# Variants of a minibinder against a nematode TRM112-like protein

The target is the multifunctional methyltransferase subunit TRM112-like protein from Nematoda.

Target sequence: MKLLTHNFMCSNFLKNVTTGYPLILRATKLEGPKDWNATPEFFEKILPRVDYTVLYKTVQDLKEHPEAGYTFEHFQHLPVPVAKEWQTVNLADDANDNILKAVTEALGVEVVEGELQCPESNRIFTISNGIPNMLANEDEVA

Starting minibinder: GPPRADAIFRQMDRDTGEMLILYLKQRPDEPEIIIVEVVKNGVRLFTYSTELSIEHTLEDFLENH

Predicted complex (target, then binder):
């Protein structure tokens, strides 16, 4: 599961859940980005839709867990969420190559093993072999 | 049968800035096909099918919608 995918996931399909975002992520195994289409054109389309505060905090928390088997290389080049600069950064400009690498890493890091937890109901979903299992029982779904 | 969601995505409409929810569903009799339901404010806008993975389906949706 890419951190991009995590950024868009929610548990609002669960009964009595109105605020099922962001899902609490716990990773036990991470891998670096693989076979990612990391073009500036792709990122220009998706970055306005990403909850960047959630992405930045997720990377900040995960980088403190080297036991998961991945060390973040480009975190220092991630613009802080309160900075206006990330909203106007031209990723096609060669001067911003370090920011492009940092965004590629942040969005493209894979959670191979871990858990996703609903922040409201505490319902846990597993991540195994890079695949999140969001299946719920019929009696759990609204 | 019960509704099944293999992933649920919260995302912003490119054109309006309104919140969308994507339900990705897999049918037991056609497990290679993912049905995508796009919902806004509890109202289904459209539905389509894909043979892409859940993550590739999200990436394709973000790029094209």
């Amino acid at each position: 599961m890419k951190l991009l995918t995590h950024n868009f996931m929610c548990s609002n399909f669960l009964k009595n859940v109105t605020t099922g975002y962001p899902l609490i992520l716990r990773a036990t195994k991470l891998e670096g980005p693989k076979d990612w289409n990391a073009t500036p054109e792709f990122f220009e389309k998706i970055l306005p839709r990403v909850d960047y505060t959630v992405l930045y905090k997720t990377v900040q928390d995960l980088k403190e867990h080297p036991e998961a088997g991945y060390t973040f290389e480009h975190f220092q080049h991630l613009p802080v969420p309160v900075a206006k600069e990330w909203q106007t950064v031209n990723l096609a400009d060669d001067a911003n190559d370090n920011i492009l690498k940092a965004v590629t890493e942040a969005l493209g890091v894979e959670v191979v093993e871990g858990e996703l937890q609903c922040p409201e109901s505490n319902r846990i979903f597993t991540i195994s072999n890079g695949i999140p299992n969001m299946l719920a029982n019929e009696d759990e779904v609204a | 049968g019960p509704p099944r969601a293999d992933a649920i995505f919260r995302q912003m409409d490119r054109d309006t800035g309104e919140m969308l929810i994507l339900y990705l569903k897999q049918r037991p009799d056609e497990p290679e096909i993912i049905i995508v339901e796009v919902v806004k404010n509890g109202v289904r806008l459209f539905t389509y099918s894909t043979e892409l993975s859940i993550e590739h389906t999200l990436e394709d949706f973000l790029e094209n919608h």

Every structure and binding outcome described here is computed by a structure prediction model, and none is measured.

## The binder's loops

The first mutant is R14->D, and predicted binding is essentially unchanged. The binder's R14 lies against the target's R49, putting two positive charges close together, whereas the aspartate makes no lasting contact. Any relief from repulsion may be offset by the lost packing, or the position may simply matter little. The starting design remains the running best.

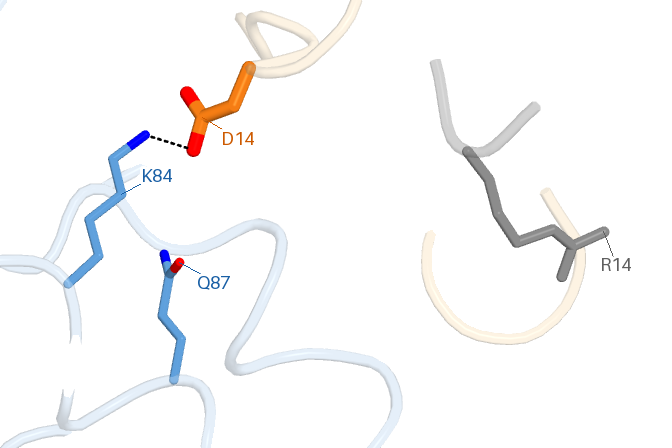
R14->D near target K84 and Q87, with the old binder laid onto the new pose, the old side chain in gray, the new one in orange and target residues in blue. In every panel, a dashed line is a polar contact in that particular model; a bond that most other predictions lack is treated as absent in the text.

P3->E also scores about level with the start. The proline sits in a loop with no stable hold on the target. The glutamate only grazes target E138, an unpromising partner for another acid, and although binder I8 picks up a contact with target N12, the mutation is not kept.

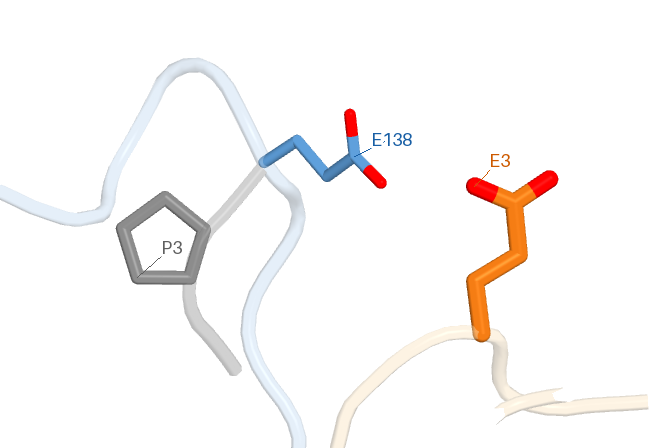
P3->E and target E138, with the old binder superposed on the new pose.

## The binder's helix

With L58->Y, computed binding drops steeply. The leucine projects from the binder's helix onto T5 and F8 in a helix of the target. With tyrosine there, the model cannot place the binder reliably, so there are no new contacts to interpret. The likely trouble is that a large, rigid ring with a polar tip does not fit the space leucine fills.

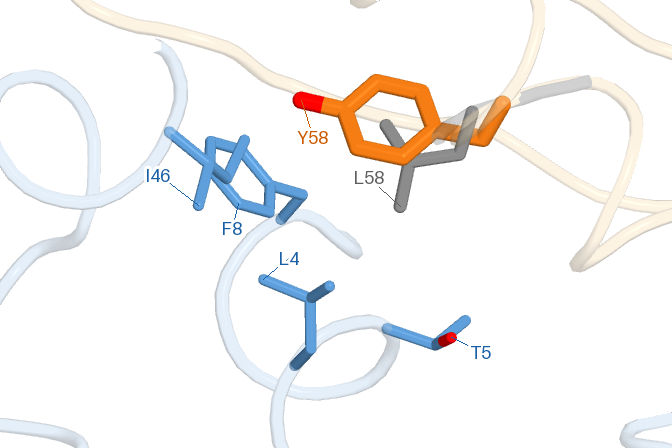
L58->Y with target L4, T5, F8 and I46.

One helical turn along, L62->V scores far below the running best. Binder L62 nestles among target F8, I46 and R49, and its backbone hydrogen bonds to R49. The valine mutant has no trustworthy bound arrangement. Valine is shorter and, being beta-branched, less comfortable in a helix, so both reach and helix stability may suffer. Both leucines stay.

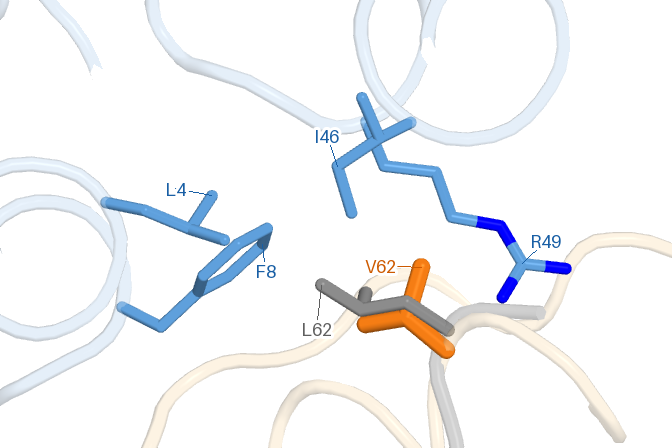
L62->V with target L4, F8, I46 and R49.

## The first strand, beside target C10

I8->A improves predicted binding. This position in the binder's first strand makes a backbone-to-backbone hydrogen bond with target C10 and rests against C10 and F13, and alanine preserves all of that. What changes is nearby, where Y23 on the binder's second strand now meets target F13. Trimming the isoleucine plausibly makes room for the two aromatic residues to come together. This mutant becomes the running best, and A8 is carried forward.

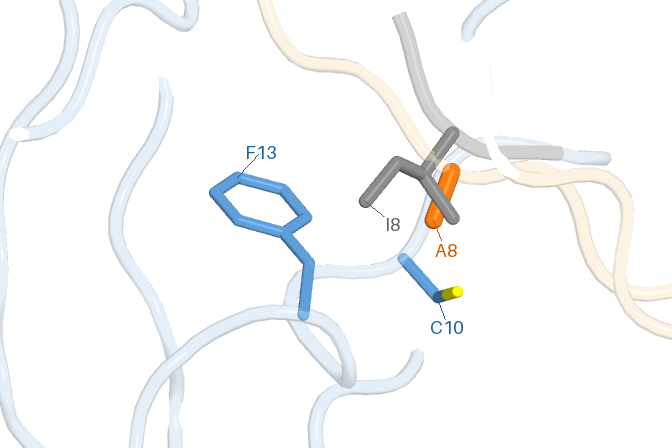
I8->A beside target C10 and F13.

Next door, F9->R underperforms in silico by a wide margin. The binder's phenylalanine covers target T5, F8 and M9, while the arginine mutant leaves the model unsure how the chains meet. A charged group is presumably costly to bury against this largely nonpolar patch, and the aromatic packing is given up as well. F9 is retained.

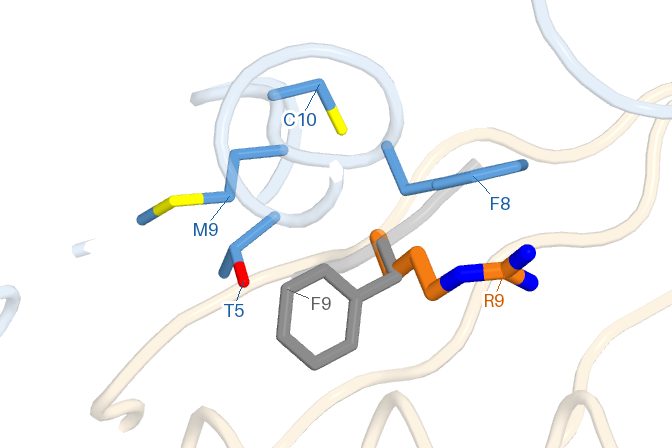
F9->R with target T5, F8, M9 and C10.

## The target's N-terminus and an outlying binder loop

The E55->D mutant is less likely to bind than the running best, by the model. From the binder's helix, E55 lies against target M1 and T5 and hydrogen bonds to T5 and to the backbone of K2. Aspartate keeps those hydrogen bonds but leans on K2 instead of M1 and T5, while binder E59 gains contact with target L4. Since the charge is the same, glutamate's extra methylene seems to matter for reach and packing, and E55 stays.

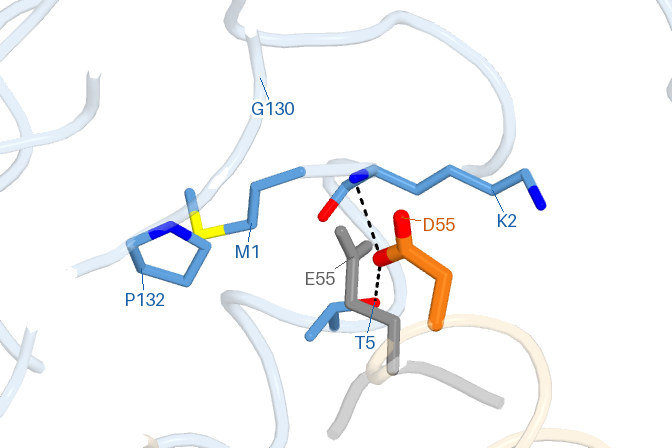
E55->D among target M1, K2, T5, G130 and P132.

P28->E makes no appreciable difference to computed binding. Neither proline nor glutamate engages the target from this loop, which fits the indifferent result, and the mutation is set aside.

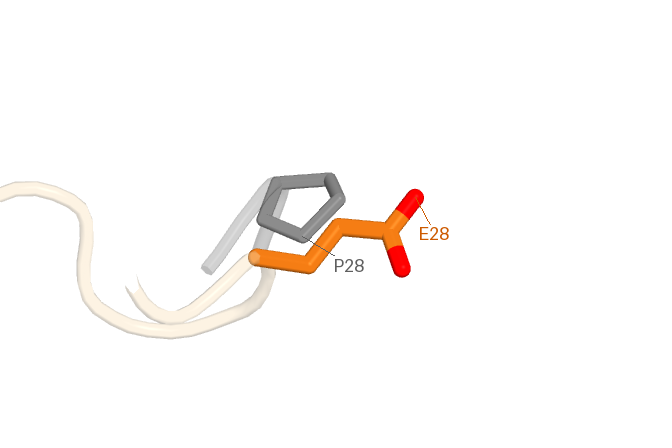
P28->E, with no target residue near enough to be drawn.

## Along the strand and the helix

Computed binding goes down with A8->D. Alanine's backbone hydrogen bond to target C10 and its packing against C10 and F13 disappear, and the aspartate finds no consistent partner. The loss spreads along the strand, as binder F9 lets go of target T5 and binder R10 of target C10. Isoleucine and alanine both support the strand pairing, so the problem is probably a charge in a nonpolar spot, perhaps compounded by aspartate's poor fit to beta structure. Alanine remains.

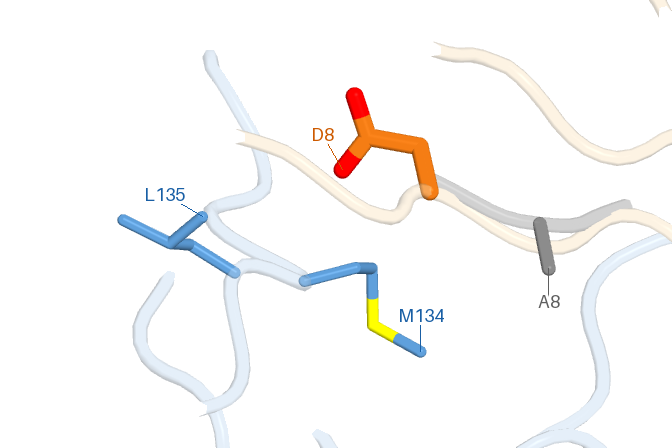
A8->D with target M134 and L135, the old binder overlaid on the new pose.

At the binder's C-terminus, H65->M scores below the running best. Histidine and methionine both hydrogen bond to target R49 through the backbone, so the contacts do not explain the drop. The histidine is kept.

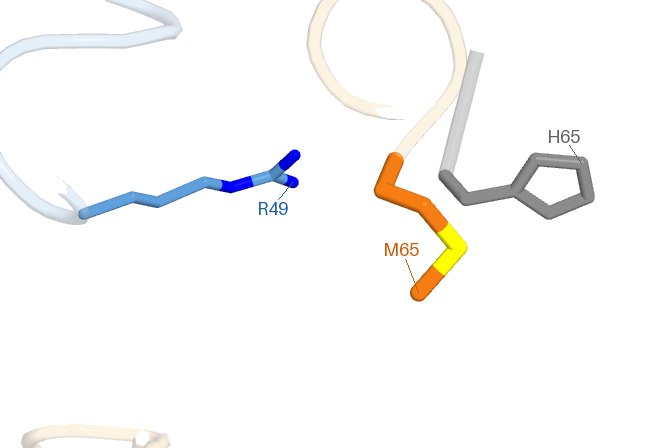
H65->M beside target R49.

L58->V reduces predicted binding and is not carried forward. Leucine spans target T5 and F8, whereas valine reaches only F8. Taken with the much larger loss for tyrosine, this suggests a site that is particular about size and shape, which valine underfills and tyrosine overfills.

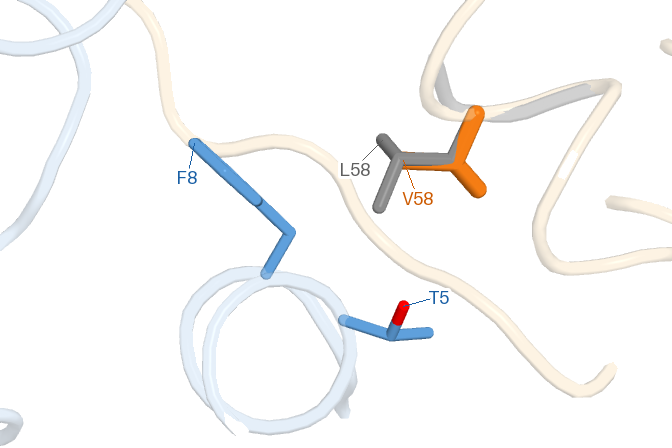
L58->V with target T5 and F8.

## The binder's sheet and the target's C-terminal tail

R4->L leaves predicted binding about where it was. In the running best, R4 at the start of the first strand only brushes target L135 and A136. Leucine settles against target V141, and binder D6 gains contact with target L135. The nonpolar pairing looks reasonable but brings no clear benefit, so R4 stays.

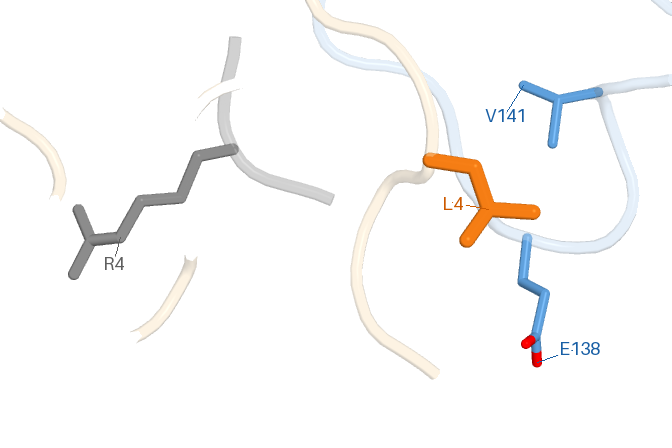
R4->L with target E138 and V141, the old binder aligned to the new pose.

On the second strand, I21->V performs much like the running best in silico. Isoleucine skims target N12, and valine skims C10 and N12, while elsewhere binder L62 gains packing against target R49. A side chain so lightly engaged can apparently spare a carbon. The running best is unchanged.

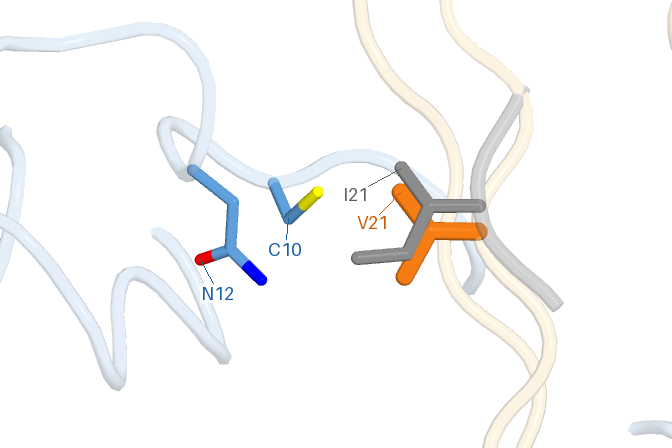
I21->V near target C10 and N12.

D6->V sends computed binding sharply up. Aspartate and valine alike make only glancing contact with target M134 and L135, and the visible gain is at the neighboring binder residue, A5, which now sits against target V141. The contacts alone hardly account for so large an effect. Valine favors beta strands and may steady this one, and it also removes a charge from beside nonpolar target residues. V6 joins A8 in the running best.

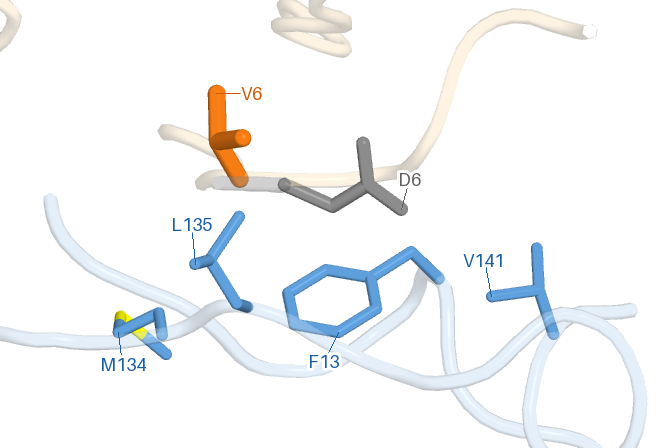
D6->V with target F13, M134, L135 and V141.

## Around target R49

R14->A scores on a par with the new running best. Here the arginine is only loosely in touch with target P48, R49 and Q87, and alanine keeps just a faint contact with P48. As with the earlier aspartate, the side chain appears to contribute little on balance, and R14 is left in place.

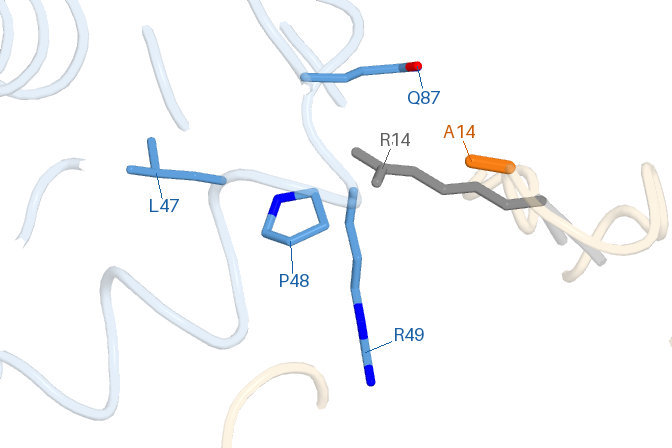
R14->A near target L47, P48, R49 and Q87.

Q11->V outperforms the running best in silico. Glutamine lies against target F8 and R49, and the shorter valine only just reaches them. Around it the contacts shift: binder M12 now rests on target R49, and binder H65 loses its backbone hydrogen bond to that residue. Since valine itself touches less, the gain may come from its preference for strands or from the new M12 contact. The mutation is kept.

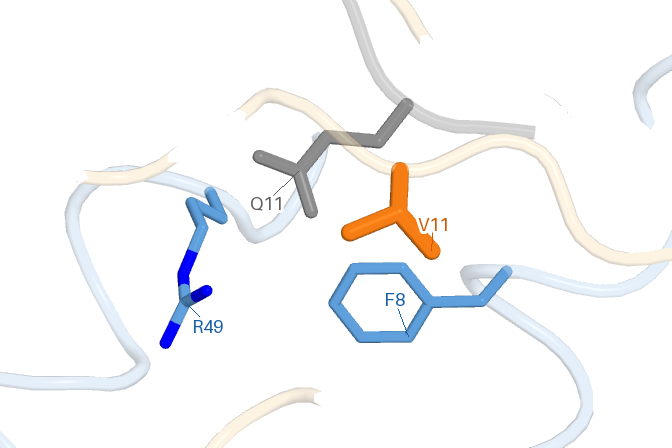
Q11->V beside target F8 and R49.

## The interface as a whole

The best design of the series is D6->V/I8->A/Q11->V, which scores far above the start and has a confidently predicted interface.

Its sequence: GPPRAVAAFRVMDRDTGEMLILYLKQRPDEPEIIIVEVVKNGVRLFTYSTELSIEHTLEDFLENH

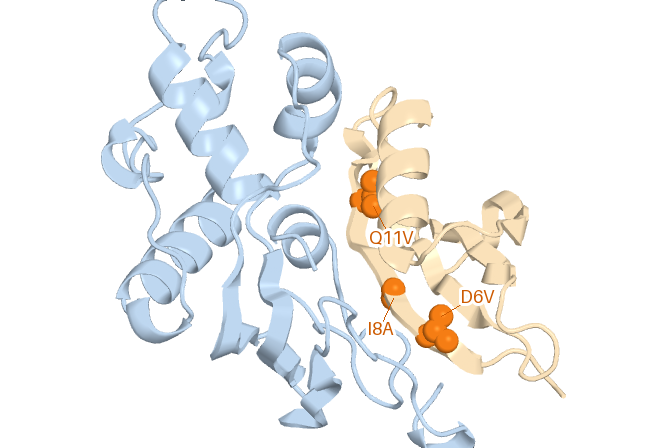
The whole final complex, with the target in pale blue, the binder in pale orange and the side chains that differ from the start as orange spheres.

The predictions favor a binder that closes around target F8 with a strand and a helix. The strand pairs through its backbone, binder A8 with target C10 and binder R10 with target F8. Position 8 does best small and nonpolar, which seems to let binder Y23 reach target F13. Position 9 favors its phenylalanine, lying across target T5, F8 and M9. At binder positions 6 and 11, valine is preferred to the original polar residues despite making little direct contact, possibly because it helps the strand hold its shape.

On the binder's helix, the model favors leucine at 58, against target T5 and F8, and at 62, against target F8, I46 and R49. It prefers the full length of glutamate at 55 for the target's N-terminus. Binder E59 forms a salt bridge with target K2 and binder E63 contacts target F42, though neither is tested by mutation. Histidine fares better than methionine at binder position 65, for no evident reason.

The changes to avoid, by these predictions, are charge at binder positions 8 and 9, a bulky ring at 58, and shorter side chains at 55, 58 or 62. The substitutions tried at binder positions 3, 4, 14, 21 and 28 hardly move predicted binding, so these look like the places with the most freedom.